# Fitting a nanobody to the flagellar brake protein YcgR

This site on YcgR from *Thauera aminoaromatica* mixes hydrophobic side chains, glycine-rich stretches and charges of both signs. A binder has to cover the nonpolar surface while compensating any polar groups it strips of water.

Target sequence: MAELSTPSPASPAPLDGGRGDELEKFTLRGARQILQLLQDLITHRGLITAHTGGGHSFMTAVLKVDEERGRVVLDPSPDPQANRRALAAPRLTCVTQLDGIRIQFPLVGLGEGQDKGRPALFAPLPAEMLRLQRREFYRLQVPLAHELSCLLKAEDLARKPVEVSARVIDIGAGGVAVVVPTGAAEFVIGGTLPACRLALPDGEPIELDLEVRNLNRQTQRNGTEQLRVGLRFAALPRAADTRIQRYIFKTERALNAKARGGL

Starting nanobody: DVQLVESGGGLVQAGGSLRLSCAASGFTFSSVAMYWGRQAPGKGREWVSGITSSGYSTTYASSVKGRFTISRDNAKNTLYLQMNNLKPEDTALYYCARDWPSFEAFHAVYMQHWGQGTQVTVSS

Predicted structure:
């Protein structure tokens, strides 16, 4: 047998979650289950990060499910470039959270059109959705009012050391996601940022080493662009871990109490 | 019109060395970070190395650290990977890329700007 060429890398490969056995048990493939989960996202007004490739994403939402046509309707970005990237992408990878559970699903065949006279994006219903109901995937969405920040020791584009105060947007057992202004520093996947400082409400900031796990130029719902940086805790002392878990627990309790009282 | 063209692969005995090149065009090469990845037969794509736009900071997967060196020549719009002390498990199709979305296993691969790749085969 001649060993010829390997598969072309020119298009995005599907998620290898099927070969990751631990993800298969979280994968929904039933049409009724998928419709119900999409409806739950609509009901809870879940914000969705739609990844378009090239390190770009934009914020969107499922506006409705058109069951008769087998389509989902998404909110377009006010930034036309984000919409063009979405329409050019062979697939969108949509990521969101419902009641603290990470939801992920692909959309292919995205098109533009009108919904009730307003611009909208359309795609066929996804053939599968991941509902990652495990504690290690949990990320607390940090309330804006907490003004949680992480001081990053990085480099600017001229290779000069800079300290960047980055707003923490989510936090979990294994790391944080932060946003920084575009151009404030350069990051590279796999890079280590030593001696960063995570500011929690109680006590002194935690000094820790962070590893860059993902980078996204994210177009917000208002059309502005920020750099989202996913950071892993490289070596987390037990005391620091305890403080982080306490913060997460207290904040979850406060948010749940608000949701019950405000529903 | 982004193009990335890898070269320098081949068949090499364990313990040997190869130098991969990636010729870039269709974008401002000097303003973006660049990456090497690889895909072994029957396996998913694996991040190997990354380098900042200036070349000042470099990163490596633990499996290749100390053996591989990423570099770039911004005047020539070329990315390099020097691979030393090659092992049979390094056998893969090697790609350069303009972005890398994530290490997370459950992320879809949505990199749009990959080269065709260059095959590295390490015999035992």
């Amino acid at each position: 047998m001649a060993e010829l060429s390997t598969p072309s890398p020119a298009s995005p490969a599907p998620l290898d979650g099927g070969r990751g056995d631990e993800l298969e048990k979280f994968t929904l493939r039933g049409a009724r289950q998928i419709l119900q989960l999409l409806q739950d996202l609509i009901t809870h007004r879940g914000l969705i990060t739609a990844h378009t490739g090239g390190g770009h994403s934009f914020m969107t939402a499922v506006l409705k499910v058109d069951e008769e046509r087998g389509r989902v309707v998404l909110d377009p970005s006010p930034d036309p470039q984000a919409n063009r990237r979405a329409l050019a992408a062979p697939r969108l990878t949509c990521v969101t959270q419902l009641d603290g559970i990470r939801i992920q699903f692909p959309l292919v065949g995205l098109g533009e059109g009108q919904d009730k006279g307003r611009p909208a994006l359309f795609a066929p219903l996804p053939a599968e959705m991941l509902r990652l109901q495990r504690r290690e995937f949990y990320r607390l969405q940090v309330p804006l009012a907490h003004e949680l920040s992480c001081l990053l020791k990085a480099e600017d584009l001229a290779r000069k050391p800079v300290e960047v105060s980055a707003r923490v947007i989510d936090i979990g057992a294994g790391g944080v996601a932060v946003v920084v202004p575009t151009g404030a520093a350069e990051f590279v996947i796999g890079g280590t940022l030593p001696a960063c400082r995570l500011a929690l409400p109680d006590g002194e900031p935690i000094e820790l080493d962070l590893e860059v796990r993902n980078l996204n130029r994210q177009t917000q719902r208002n059309g502005t662009e920020q750099l989202r940086v996913g950071l892993r805790f490289a070596a987390l002392p037990r005391a620091a871990d305890t403080r982080i878990q306490r913060y997460i627990f207290k904040t979850e309790r406060a948010l749940n109490a608000k949701a019950r009282g405000g529903l | 019109d982004v193009q990335l063209v890898e070269s320098g692969g081949g068949l090499v005995q364990a313990g040997g060395s190869l130098r991969l090149s990636c010729a870039a065009s269709g974008f401002t090469f000097s303003s973006v970070a660049m990456y090497w990845g690889r895909q072994a037969p029957g396996k998913g794509r694996e991040w190997v190395s990354g380098i900042t736009s200036s070349g000042y900071s470099t990163t490596y997967a633990s499996s290749v650290k100390g053996r591989f060196t990423i570099s770039r020549d911004n005047a020539k719009n070329t990315l390099y990977l020097q691979m030393n002390n090659l092992k049979p498990e390094d056998t893969a199709l090697y790609y350069c890329a303009r972005d890398w979305p994530s290490f997370e296993a459950f992320h879809a691969v949505y990199m749009q700007h990959w080269g065709q790749g260059t095959q590295v085969t390490v015999s035992s």

All structures, and every gain, loss or tie, are computed rather than measured. Numbering is sequential along each chain, not by antibody convention. Substitutions are made in the template, the best nanobody so far.

## Design 1

In Gly50→Val/Asp99→Met, the original CDR2 glycine grazes target Val188, and the CDR3 aspartate hydrogen-bonds to the backbone of target Gly54. The pair is predicted to destabilize the complex severely. No reliable pose emerges; crowding or the loss of that hydrogen bond could be responsible.

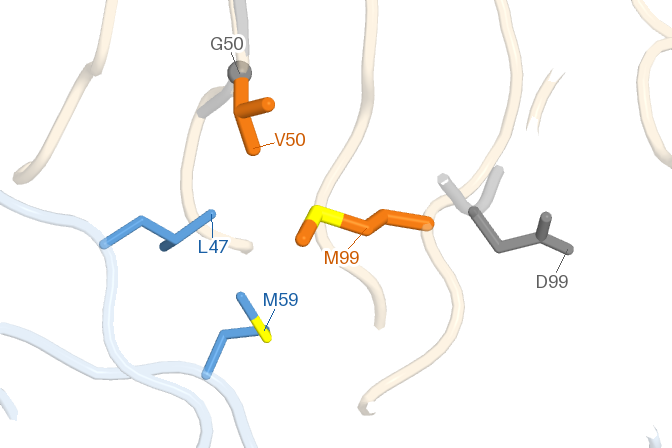
Gly50→Val/Asp99→Met with the template overlaid on the new pose: old side chains gray, new ones orange, and target Leu47 and Met59 blue. Here and below, any dashes link polar atoms that lie close in one sampled model; the description keeps to bonds found in a majority of the models.

## Design 2

Tyr35→Phe/Ser54→Leu alters a CDR1 tyrosine that lies against target Val188 and Ile189, hydrogen-bonding to the latter's backbone, and a CDR2 serine that brushes target Glu186. This design comes out far behind in the prediction, its placement uncertain. Losing the tyrosine hydroxyl is a plausible cause, though leucine's bulk may also matter.

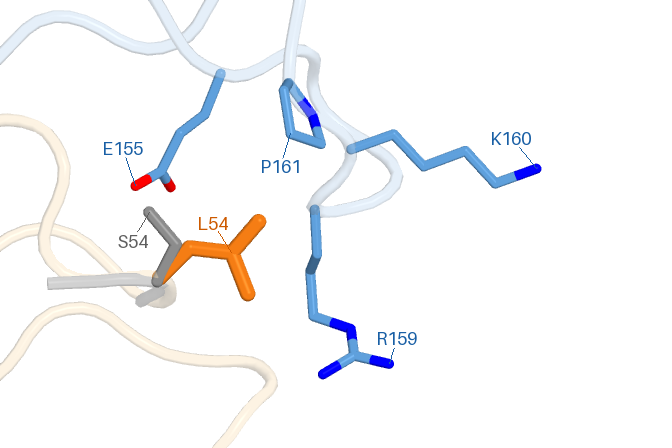
Ser54→Leu, template overlaid on the new pose, with target Glu155, Arg159, Lys160 and Pro161.

## Design 3

Asp99→His/His107→Lys/Ala108→Asp redistributes charge along CDR3. Asp99 bonds to target Gly54, while the other two only skim target Leu15 and Gln104. The combination is expected to hurt. With no dependable pose, the contacts cannot say why, and the starting nanobody remains the template.

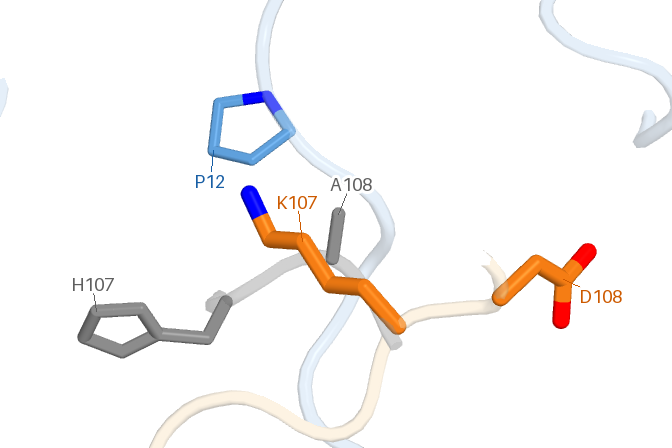
His107→Lys/Ala108→Asp, template overlaid on the new pose, with target Pro12.

## Design 4

Asp99→Glu/Phe106→Tyr/His107→Tyr lengthens the acid at target Gly54, adds a hydroxyl to the ring against target Leu23 and Phe137, and replaces the lightly engaged histidine. The modelled interface improves, and this becomes the template.

In a shifted pose, Glu99 meets target Gly53 and hydrogen-bonds to the backbone of Gly54 and Gly55. Tyr106 just reaches target Gln104, and Tyr107 has no consistent partner. Glutamate's longer reach may help, but its contribution is not isolated.

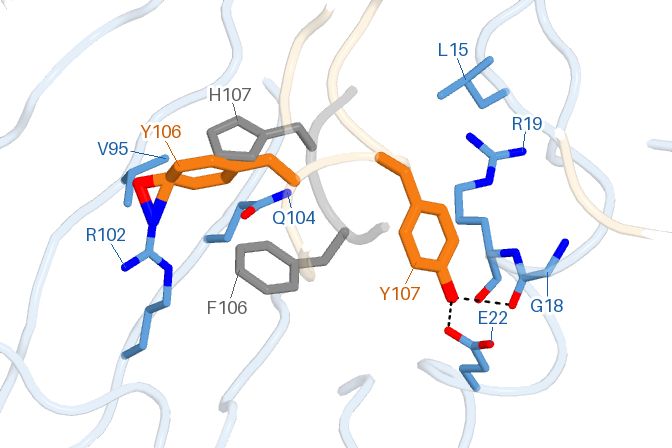
Phe106→Tyr/His107→Tyr with target Leu15, Gly18, Arg19, Glu22, Val95, Arg102 and Gln104.

## Design 5

Thr59→Asp/Glu99→Thr changes two residues that hydrogen-bond to target backbone, Thr59 at Gly190 and Glu99 at Gly54 and Gly55. Together they are predicted to be very harmful, leaving no credible pose. Threonine may be a poor stand-in for the carboxylate at 99, and a charge at 59 may be costly to bury.

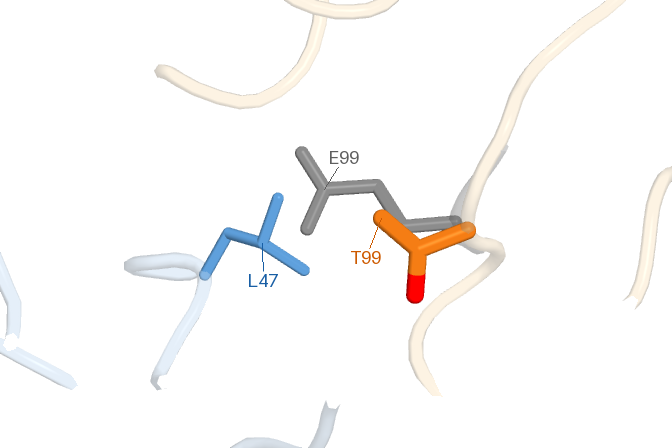
Glu99→Thr, template overlaid on the new pose, with target Leu47.

## Design 6

Late in CDR3, Met111→Val/His113→Met replaces a methionine resting on target Leu15 and a histidine with no regular contact. The pair is predicted to be harmless, but is not kept. Neither new residue steadily engages the target. The nanobody shifts and its framework Trp47 takes up Leu15, perhaps offsetting contacts lost around target Gly190.

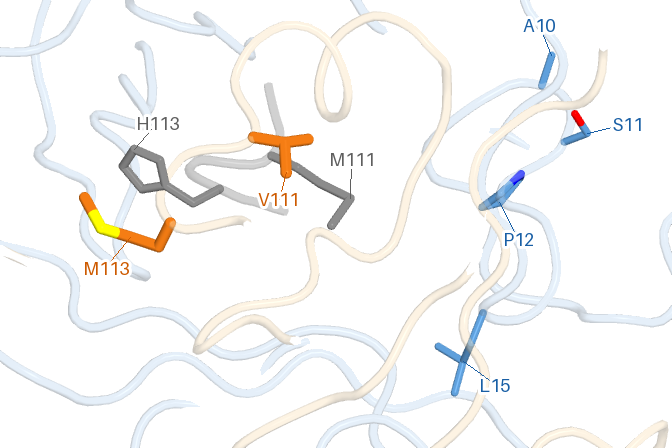
Met111→Val/His113→Met with target Ala10, Ser11, Pro12 and Leu15.

## Design 7

Tyr56→Val/Thr59→Trp moves bulk within CDR2, where Tyr56 lies along target Leu157, Ala158 and Arg159, and Thr59 against target Gly190 and Gly191. The modelled interface deteriorates sharply, and no pose is trustworthy. Tryptophan may not fit so close to the target backbone, although removing the tyrosine ring could matter as much.

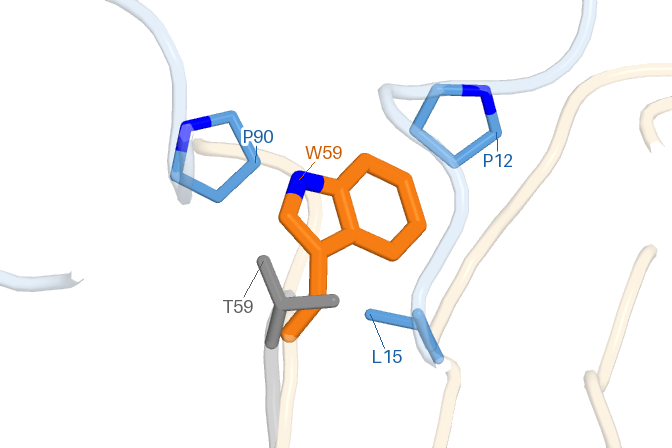
Thr59→Trp, template overlaid on the new pose, with target Pro12, Leu15 and Pro90.

## Design 8

Val32→Tyr/Thr59→Ala enlarges a CDR1 residue with no persistent contact and trims the threonine bonded to target Gly190. The design comes out ahead in the prediction, and both substitutions carry forward.

Ala59 still sits against Gly190 without the hydrogen bond, Tyr32 grazes target Arg217, and binder Tyr56 and Tyr110 pick up target Glu155 and Gly53, respectively. Small size may matter more than hydrogen bonding at 59, though either substitution could supply the gain.

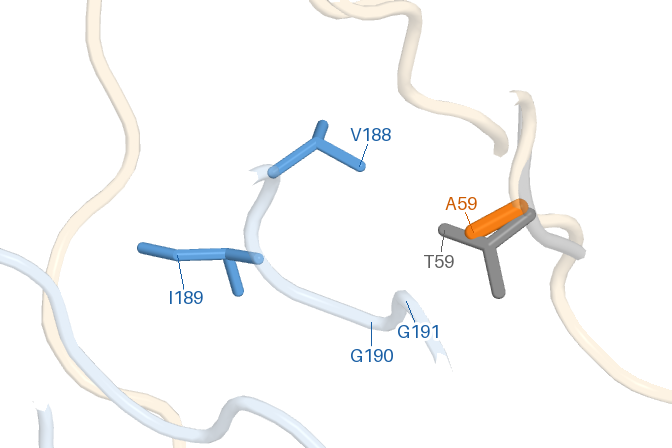
Thr59→Ala with target Val188, Ile189, Gly190 and Gly191.

## Design 9

Glu99→His, made alone, replaces the carboxylate bonded to the backbone of target Gly54. It is predicted to destabilize the complex greatly, and the nanobody finds no convincing placement. Every design lacking an acid here has fallen behind, suggesting that this stretch of backbone favors a carboxylate as its hydrogen-bond acceptor.

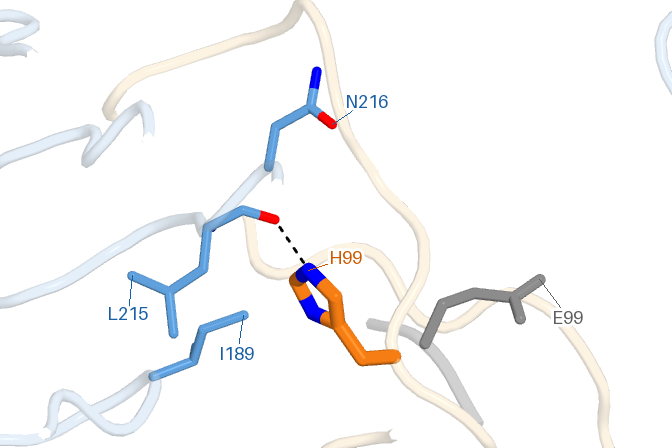
Glu99→His, template overlaid on the new pose, with target Ile189, Leu215 and Asn216.

## Design 10

Glu104→Asn neutralizes a CDR3 residue that forms a salt bridge with target Arg213. This is expected to hurt, so the template stands. Asn104 makes only glancing contact with target Arg102, Gln104, Arg139 and Asn214. The missing charge pair is the likely cost, and new framework contacts apparently do not repay it.

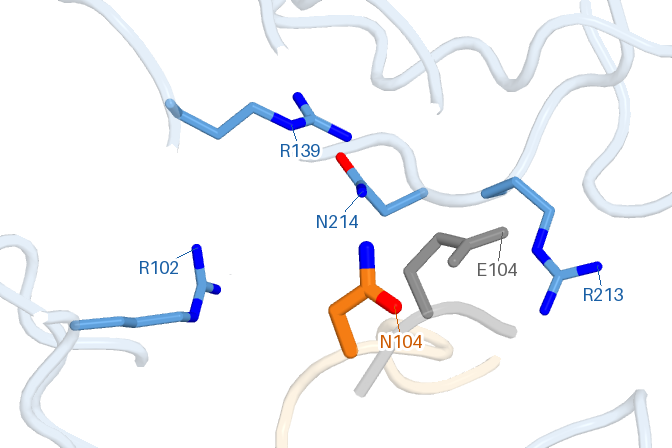
Glu104→Asn with target Arg102, Arg139, Arg213 and Asn214.

## Design 11

Glu104→Asp shortens the same partner of target Arg213 while retaining its charge. The substitution is predicted to be helpful and joins the template. The salt bridge survives, and binder Thr52 gains contact with target Phe187. A shorter acid may give up less freedom when it pairs with arginine.

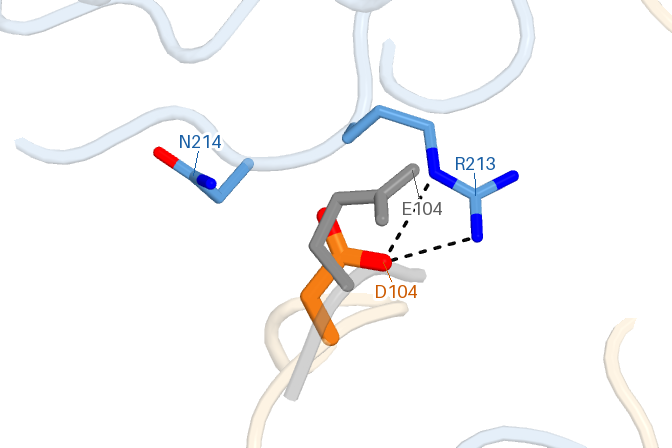
Glu104→Asp with target Arg213 and Asn214.

## Design 12

Ser53→His puts a ring where a CDR2 serine hydrogen-bonds to target Glu186. The prediction comes out about level, and serine stays. His53 preserves a bond to Glu186 and leans on target Leu157, but the pose moves and other contacts are exchanged. Either polar side chain seems adequate.

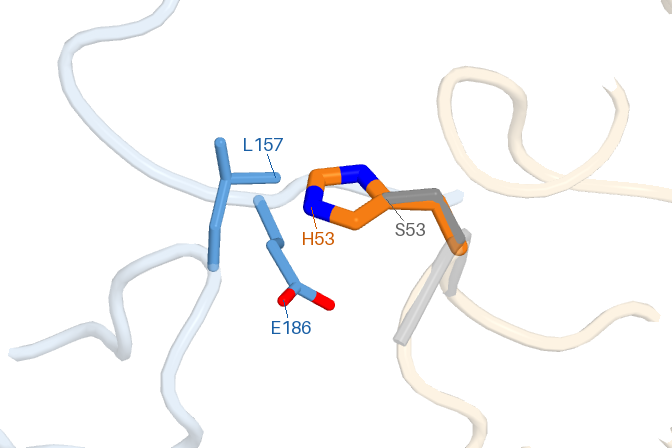
Ser53→His with target Leu157 and Glu186.

## Design 13

Val109→Leu extends a CDR3 side chain lying against target His51 and Thr93. It is expected to make little difference and is not retained. Leucine touches the same residues in a shifted pose, so extra hydrocarbon apparently offers little on this polar patch.

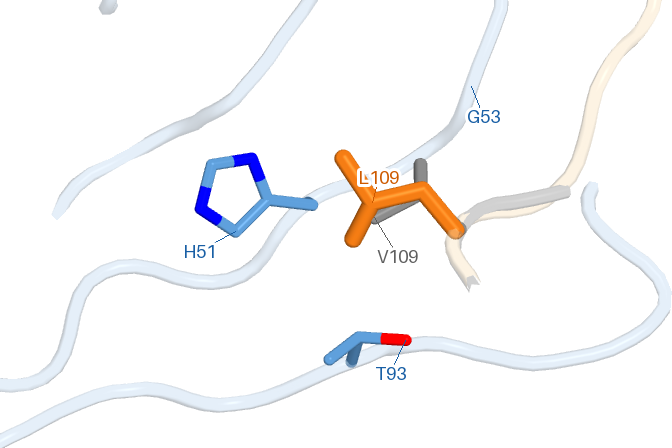
Val109→Leu with target His51, Gly53 and Thr93.

## Design 14

Val109→Glu brings an acid to the valine's place against target His51 and Thr93. The modelled interface improves greatly, and the substitution is kept.

Glu109 has the same neighbors, with no salt bridge evident. The pose shifts, however, and CDR3 gains hydrogen bonds from Ser102 to target Asn214, Tyr106 to target Thr27, and the Tyr107 backbone to target Thr93. Glutamate may favor a better seating of the loop; its own contacts do not explain the gain.

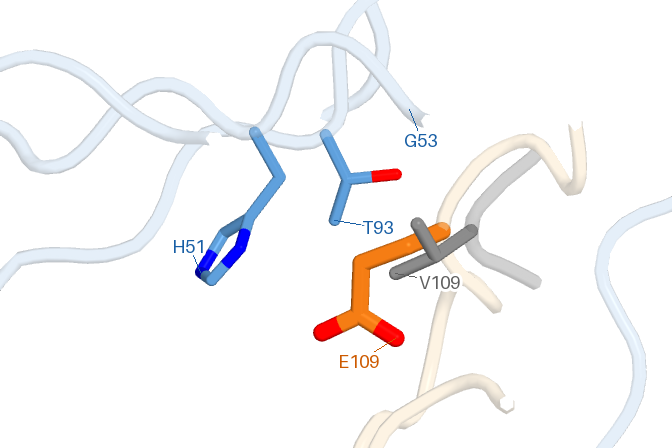
Val109→Glu with target His51, Gly53 and Thr93.

## What the target wants

Design 14 is the best overall, predicted to be far ahead of the start. It carries Val32→Tyr/Thr59→Ala/Asp99→Glu/Glu104→Asp/Phe106→Tyr/His107→Tyr/Val109→Glu.

Final sequence: DVQLVESGGGLVQAGGSLRLSCAASGFTFSSYAMYWGRQAPGKGREWVSGITSSGYSTAYASSVKGRFTISRDNAKNTLYLQMNNLKPEDTALYYCAREWPSFDAYYAEYMQHWGQGTQVTVSS

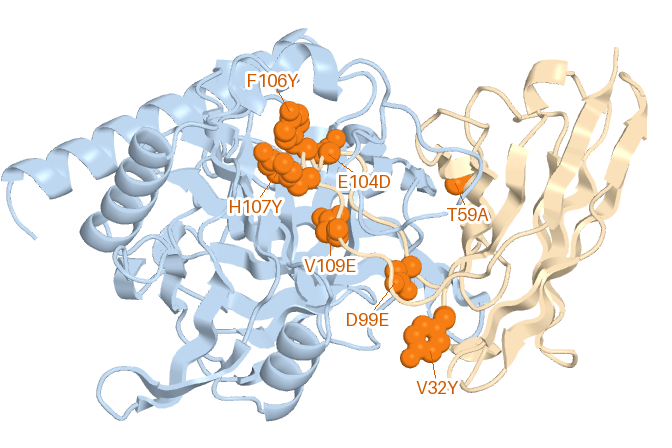
The final complex, target pale blue and binder pale orange, with side chains that differ from the start as orange spheres.

The predictions favor acids at three CDR3 positions: glutamate at 99 for the backbone of target Gly54, aspartate at 104 for target Arg213 (and Arg19 in the final model), and glutamate at 109 against target His51 and Thr93. Single substitutions support each choice.

Less directly, they favor binder Tyr35 over target Val188 and Ile189, a small neutral residue at 59 against target Gly190, and a hydrogen-bond donor at 53 for target Glu186. In the final model, binder Phe103 also covers Ile189, Tyr56 rests on target Glu155, and Tyr106 and Tyr107 combine packing with hydrogen bonds, although none was tested alone.

The predictions argue most clearly against removing the charge at 99 or 104. Bulk at 50, 54 or 59, charge at 59, and loss of the tyrosine at 35 or 56 also look risky, on the evidence of combined substitutions only.